Tuning a minibinder against an Archangium MmcQ/YjbR family protein

The binder covers a surface of strands, loops and short stretches of helix on an MmcQ/YjbR family DNA-binding protein from Archangium, where aromatic side chains lie among lysines and arginines. All structures and binding outcomes here are computed, not measured.

Target: MKWPQLVKLGRELPEVSEGIWYRTPSLQVKKKHFVRLKEDGQSVVFVLESVDAQQFLIKALPKVFFITPHYEGWPAVLARLSKLSVKEARLRLRHAWLQKAPKKLISLLPPK

Starting binder, 79 residues: SLLERFGRGEMTLEEAERFKRRFPPELHSPIMEVARGNRAAKRRVLEEARRLLERGDPSEFSHEELEMIDFLIDFLERQ

Modelled complex:
Amino acid sequence: MKWPQLVKLGRELPEVSEGIWYRTPSLQVKKKHFVRLKEDGQSVVFVLESVDAQQFLIKALPKVFFITPHYEGWPAVLARLSKLSVKEARLRLRHAWLQKAPKKLISLLPPK
Amino acid sequence: SLLERFGRGEMTLEEAERFKRRFPPELHSPIMEVARGNRAAKRRVLEEARRLLERGDPSEFSHEELEMIDFLIDFLERQ
């Protein structure tokens, strides 16, 4: 998919806005960035719940998910937009949003 | 994870030396103090990290540095 499509999916979540996070496009919840477009415009950084989730995604879907050395040991993963399905994008957006959203907003999410 | 070990004071000094290099130099001293067991230095890390992001010239830092600072702030705030 492309960044505008990912933005549309992200805005399905409560209180999501578009922003610029230090010279690159991002999605925010209450001014906390949870997805950032990489400078090449071809990949995005998703915040993750754990480093274990990072390793799992890279192993399970290596054509989609990867890291660079800067992200080793951090709860984040890169995704190739051209290989990212709508279904996987919704999952990653929801999980990333949960890491940054205020607790009061979390109760507004539908289950699953 | 590196952040969890940092927050618990479980990071070795060797790990802390490598860890600090992902951040601007202003954070190096307070990061090393946390690694040496000075738990009060966590507040200094948080305060200095916030000050760096509130600066009026974000071009001074790489995107990766800014992401690492943001992760560090979020982690320390949620402790």
């Amino acid at each position: 998919m492309k960044w505008p499509q990912l933005v549309k999916l992200g805005r399905e979540l409560p209180e999501v806005s578009e922003g610029i996070w230090y010279r690159t496009p991002s999605l925010q919840v209450k001014k906390k960035h949870f997805v950032r477009l990489k400078e090449d415009g071809q990949s995005v950084v998703f915040v993750l719940e754990s480093v274990d989730a990072q390793q799992f995604l890279i192993k399970a879907l290596p054509k989609v998910f990867f890291i660079t050395p800067h992200y080793e040991g951090w709860p984040a993963v890169l995704a190739r937009l051209s290989k990212l399905s709508v279904k996987e994008a919704r999952l990653r957006l929801r999980h990333a949003w949960l890491q940054k959203a205020p607790k009061k907003l979390i109760s507004l999410l539908p289950p699953k | 994870s590196l952040l969890e070990r940092f927050g618990r004071g479980e990071m070795t000094l060797e790990e802390a030396e490598r860890f600090k290099r992902r951040f601007p130099p202003e954070l190096h001293s307070p990061i090393m103090e946390v690694a040496r067991g000075n738990r009060a230095a966590k507040r200094r890390v948080l305060e200095e990290a916030r000050r760096l992001l509130e600066r009026g010239d974000p071009s001074e830092f790489s995107h990766e540095e800014l992401e690492m600072i943001d992760f560090l702030i979020d982690f320390l705030e949620r402790q």

Mutations are always in the binder, and the residues they contact belong to the target. Each variant is built on and compared with the working design, the best so far.

We begin with H63F and E67D in helix 5. His63 hydrogen-bonds to the target's Tyr22 backbone and Glu39, while Glu67 lies against Trp21, pairs with Arg36 and hydrogen-bonds to Tyr71. The pair is predicted to help binding and becomes the working design. Phe63 packs against Thr24, Arg36, Leu37, Lys38 and Val45, and Asp67 keeps the Arg36 and Tyr71 links. Burying the ring may help, but neither mutation is tested alone.

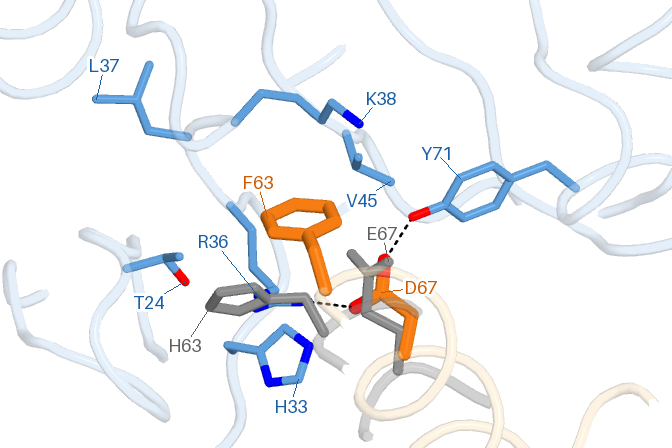
H63F and E67D near the target's Arg36, Leu37 and Tyr71, with old side chains gray, new ones orange and target residues blue. Only one of the repeated predictions is pictured each time, with dashes for its possible hydrogen bonds; a bond that most other predictions lack is treated as absent in the text.

Next come L3I, F19H and D70L. Leu3 and Phe19 rest on the target's Trp74, and Asp70 touches Trp21 and His33 and forms a salt bridge with Lys100. With these in place, the binder is expected to grip far more loosely, so they are dropped. No reliable pose emerges. Disturbing the Trp74 packing or removing the charge could each be responsible.

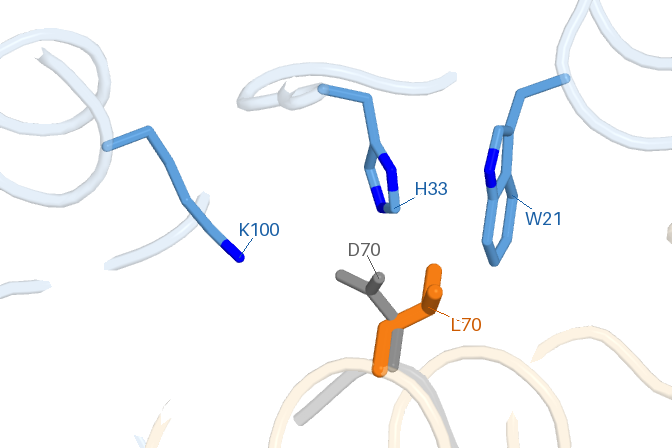
D70L overlaid on the earlier pose, with the target's Trp21, His33 and Lys100.

L66V shortens a leucine lying against the target's Trp21 and Tyr22. The substitution is neutral for predicted affinity, and leucine stays. Valine reaches both rings, so a smaller hydrophobic group apparently suffices.

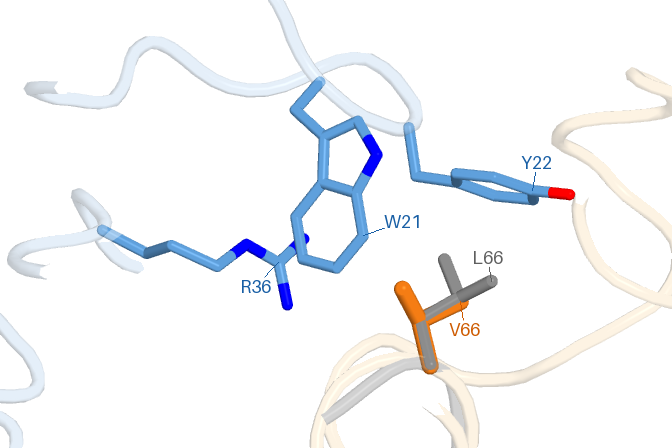
L66V with the target's Trp21, Tyr22 and Arg36.

M68K puts a charge where methionine contacts the target's Tyr71 and Trp74. The prediction is much weaker binding, and the mutation is set aside. Lysine touches His70 and Trp74 but leaves Tyr71, and the binder's Phe63 loses Leu37 and its backbone bond to Arg36. In this setting, the change seems to unsettle packing beyond its own site.

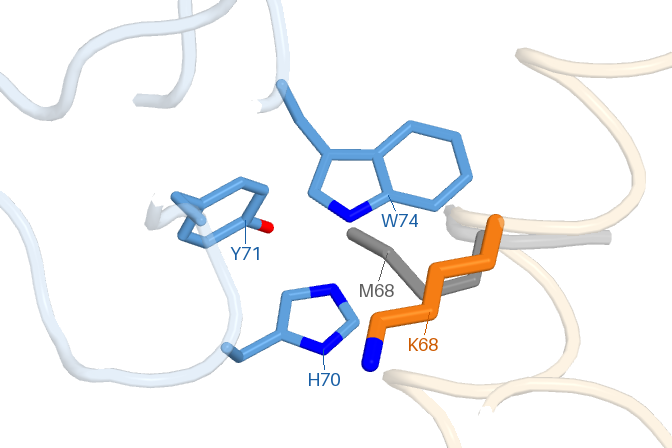
M68K with the target's His70, Tyr71 and Trp74.

R78K alters a residue near the binder's C-terminus that has no stable target contact in the working design. The change is computed to be neutral and is not kept. Lysine hydrogen-bonds to the backbone of Gln99, probably too exposed a contact to add much.

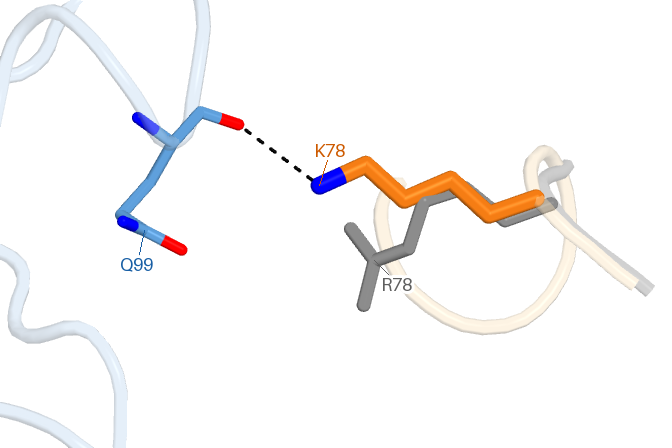
R78K with the target's Gln99.

E64D shortens a glutamate that pairs with the target's Lys38 and touches His70 and Tyr71. The modelled grip loosens, so Glu64 remains. Aspartate adds bonds to Arg36 and Tyr71 but sits near the negative Glu39, while the binder's Phe63 loses its packing against Arg36, Leu37 and Lys38. Those costs may outweigh the new polar contacts.

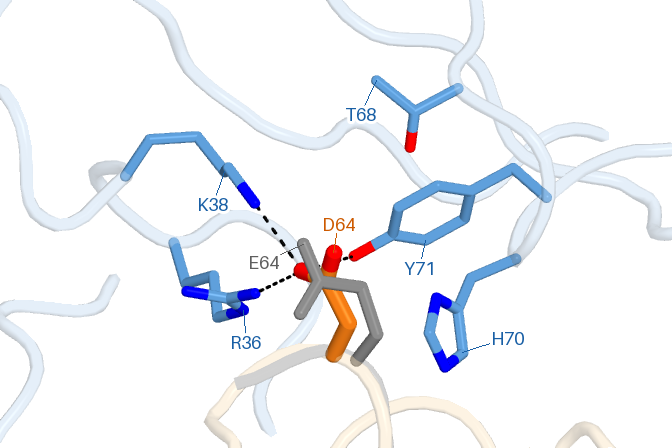
E64D with the target's Arg36, Lys38, His70 and Tyr71.

The next variant combines M68K, D74T and R78K. Met68 lies against the target's Tyr71 and Trp74, Asp74 forms salt bridges with Lys32 and Lys100, and Arg78 has no lasting partner. Predicted affinity rises, and all three enter the working design. Lys68 contacts His70 and Trp74, Thr74 packs against Gln99 and Lys100 and hydrogen-bonds to the latter, and Lys78 bonds to Gln99. The pose shifts, letting the backbone at binder residues 61 and 63 bond to the target's Tyr22.

Alone, M68K was strongly unfavorable and R78K neutral. D74T may therefore enable a pose that suits Lys68, although it is never tested by itself.

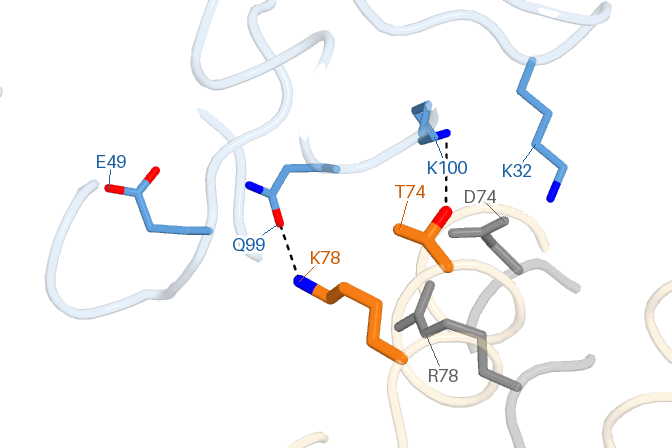
D74T and R78K with the target's Lys32, Glu49, Gln99 and Lys100.

Now take E64M with D70E. Glu64 touches the target's His70, and Asp70 still sits against Trp21 and His33, paired with Lys100. The prediction is a large loss of binding, and both are discarded. The complex cannot be modelled with confidence. Glutamate preserves the charge at 70, so its extra length, the methionine at 64, or both may be at fault.

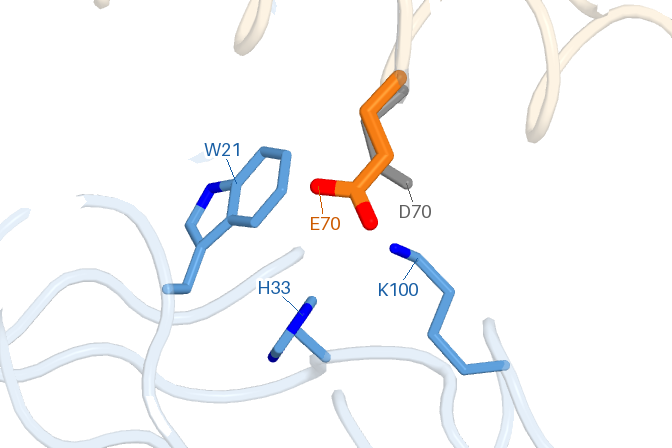
D70E with the target's Trp21, His33 and Lys100.

D67L replaces an aspartate that, in the shifted pose, hydrogen-bonds to the target's Trp21 and His70. This change is predicted to hurt binding badly, and Asp67 stays. Leucine packs against Trp21 and Tyr71 but cannot make those bonds, and the binder's Phe63 loses its backbone link to Tyr22. Despite its aromatic surroundings, this site seems to need a hydrogen-bonding side chain.

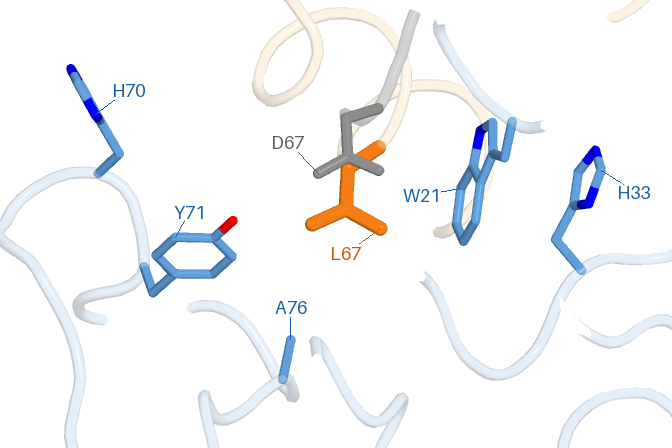
D67L with the target's Trp21, His70 and Tyr71.

F19H and K68Q change two residues touching the target's Trp74, with Lys68 also against His70. The binder is expected to hold on far more weakly, and neither is retained. His19 makes no consistent contact. Gln68 keeps Trp74 and bonds to the His70 backbone, but the links from binder residues 61 and 63 to Tyr22 disappear. Losing the phenylalanine's cover on Trp74 is a plausible cause, though not an isolated one.

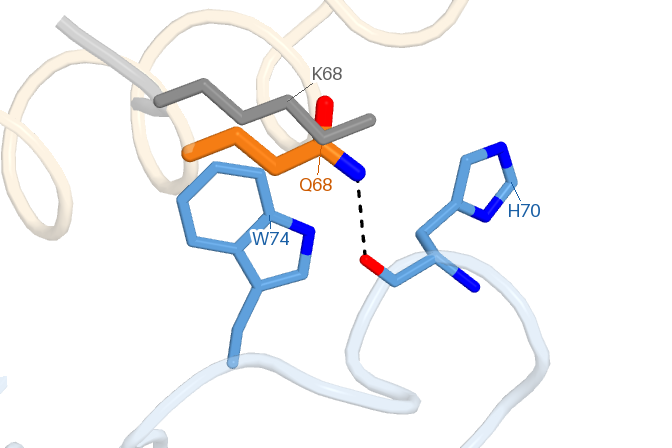
K68Q with the target's His70 and Trp74.

F71L trims a ring seated among the target's Tyr71, Trp74, Pro75 and Ala76. The substitution enhances predicted affinity and joins the working design. Leucine keeps all of these except Pro75. The binder's Asp67 trades its bond to Trp21 for one to Tyr71, and Glu4 reaches the target's Val51. A smaller, flexible side chain may let the helix settle more comfortably.

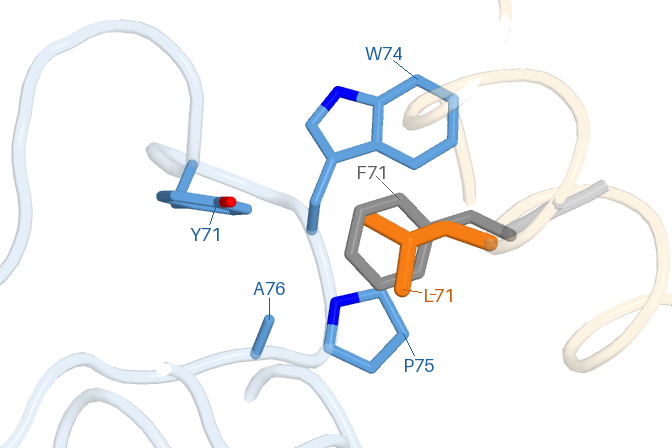
F71L with the target's Tyr71, Trp74, Pro75 and Ala76.

R5K, D57N and K78R come together. Arg5 and Asp57 make no persistent target contacts, while Lys78 bonds to Gln99 and the Glu49 backbone. The calculation shows little change in binding, so the working design stands. Lys5 and Asn57 stay free, and Arg78 bonds to the backbone of Leu98, Gln99 and Ala101. Again, either basic residue appears to serve at this edge.

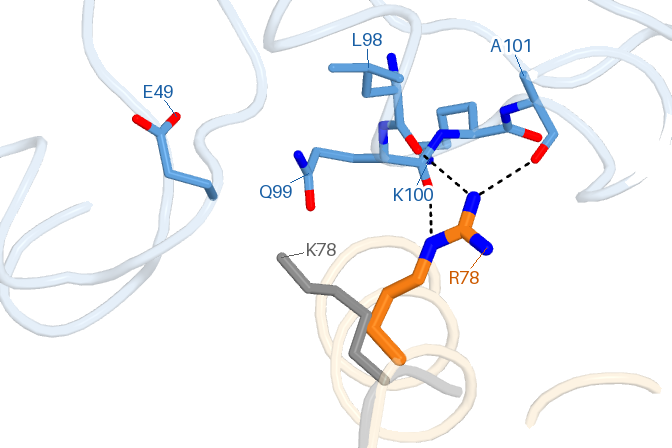
K78R with the target's Glu49, Leu98, Gln99 and Ala101.

In S1D with L72F, the original serine touches the target's Gly73 and the leucine only grazes Trp74. The pair is predicted to weaken binding greatly and is left out. Asp1 moves to Val51 and Phe72 lies against Trp74, while the binder's Lys68 loses a hydrogen bond to His70. The added ring may crowd this area, but the new N-terminal charge could also matter.

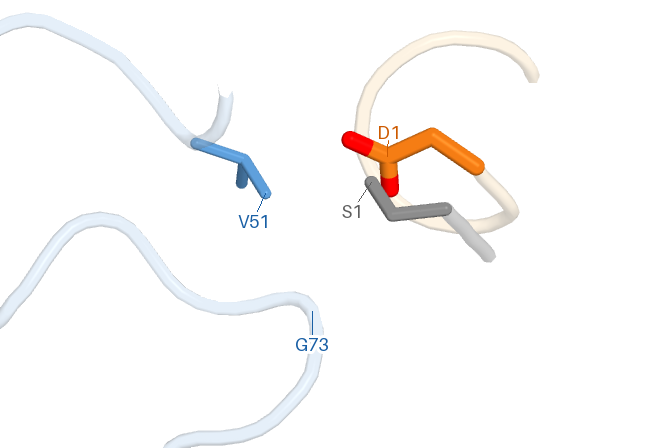
S1D with the target's Val51 and Gly73.

L3F and P58H alter a leucine against the target's Trp74 and Pro75 and a loop proline against Tyr22. The expected grip is much looser, and both original residues stay. The replacements keep the same partners, though the binder's Ser1 loses Gly73 and Asp67 loses its bond to His70. These contacts do not clearly explain so large a drop.

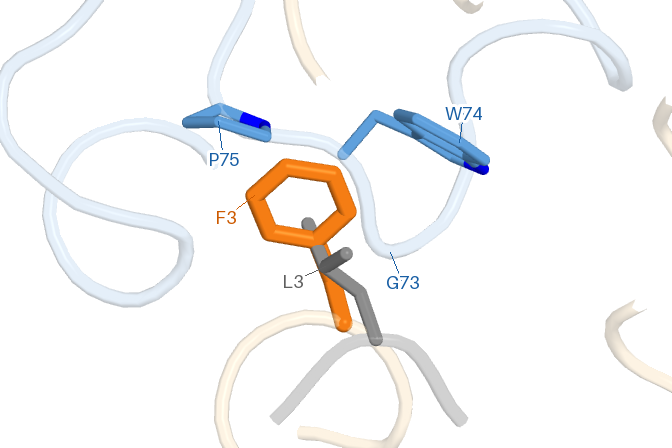
L3F with the target's Gly73, Trp74 and Pro75.

L71V shortens the leucine nestled against the target's Tyr71, Trp74 and Ala76. Predicted affinity falls sharply, and Leu71 is kept. There is no trustworthy pose to inspect. Valine may be too short for the pocket, and its beta-branching suits a helix less well. With phenylalanine also trailing leucine, the site appears to prefer an intermediate size.

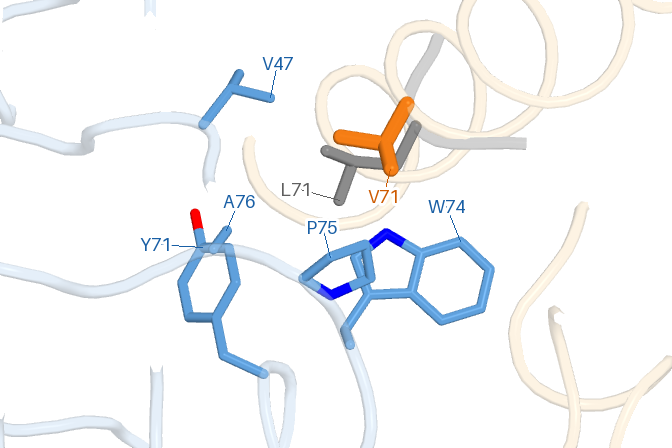
L71V with the target's Val47, Tyr71, Trp74 and Ala76.

R22L replaces an arginine in helix 2 that now just brushes the target's Trp74. The prediction is stronger binding, and the mutation is adopted. Leucine packs against the indole, probably extending the hydrophobic cover supplied by the binder's Leu3, Phe19 and Phe23.

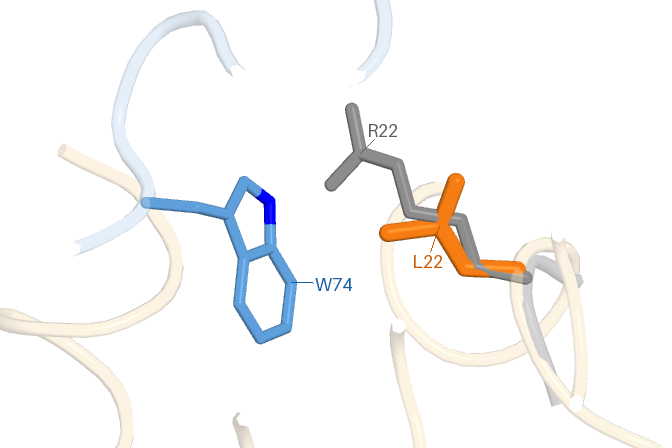
R22L with the target's Trp74.

That variant is the best of the run, carrying R22L, H63F, E67D, M68K, F71L, D74T and R78K. It has a confidently modelled interface and is predicted to bind far better than the starting design.

Final binder: SLLERFGRGEMTLEEAERFKRLFPPELHSPIMEVARGNRAAKRRVLEEARRLLERGDPSEFSFEELDKIDLLITFLEKQ

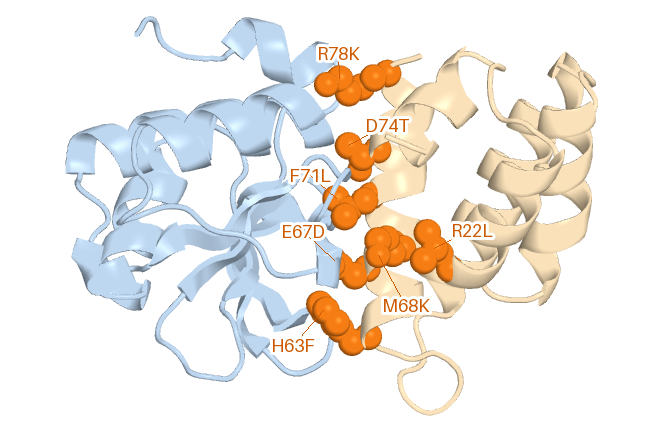
The whole final complex, with the target pale blue, the binder pale orange and side chains that differ from the start as orange spheres.

For this target, the predictions favor close hydrophobic packing around its Trp74, with leucine at binder positions 3, 22 and 71 and phenylalanine at 19 and 23. Leu22 and Leu71 have the most direct support. The target's Tyr22 takes backbone hydrogen bonds from binder residues 61 and 63, with Phe63 alongside and either leucine or valine plausible at 66.

The favored polar contacts run along helix 5. Binder Asp67 bonds to the target's His70 and Tyr71, Asp70 and Thr74 engage Lys100, and Glu77 pairs with Lys32. Position 78 accepts lysine or arginine, whereas Lys68 is favored only in combination with Thr74 and Lys78.

The predictions argue against leucine at binder position 67, valine at 71 and, in the earlier pose, aspartate at 64. More tentatively, since these changes came with others, they discourage histidine at 19, replacing Asp70, and adding aromatic bulk at 3 or 72.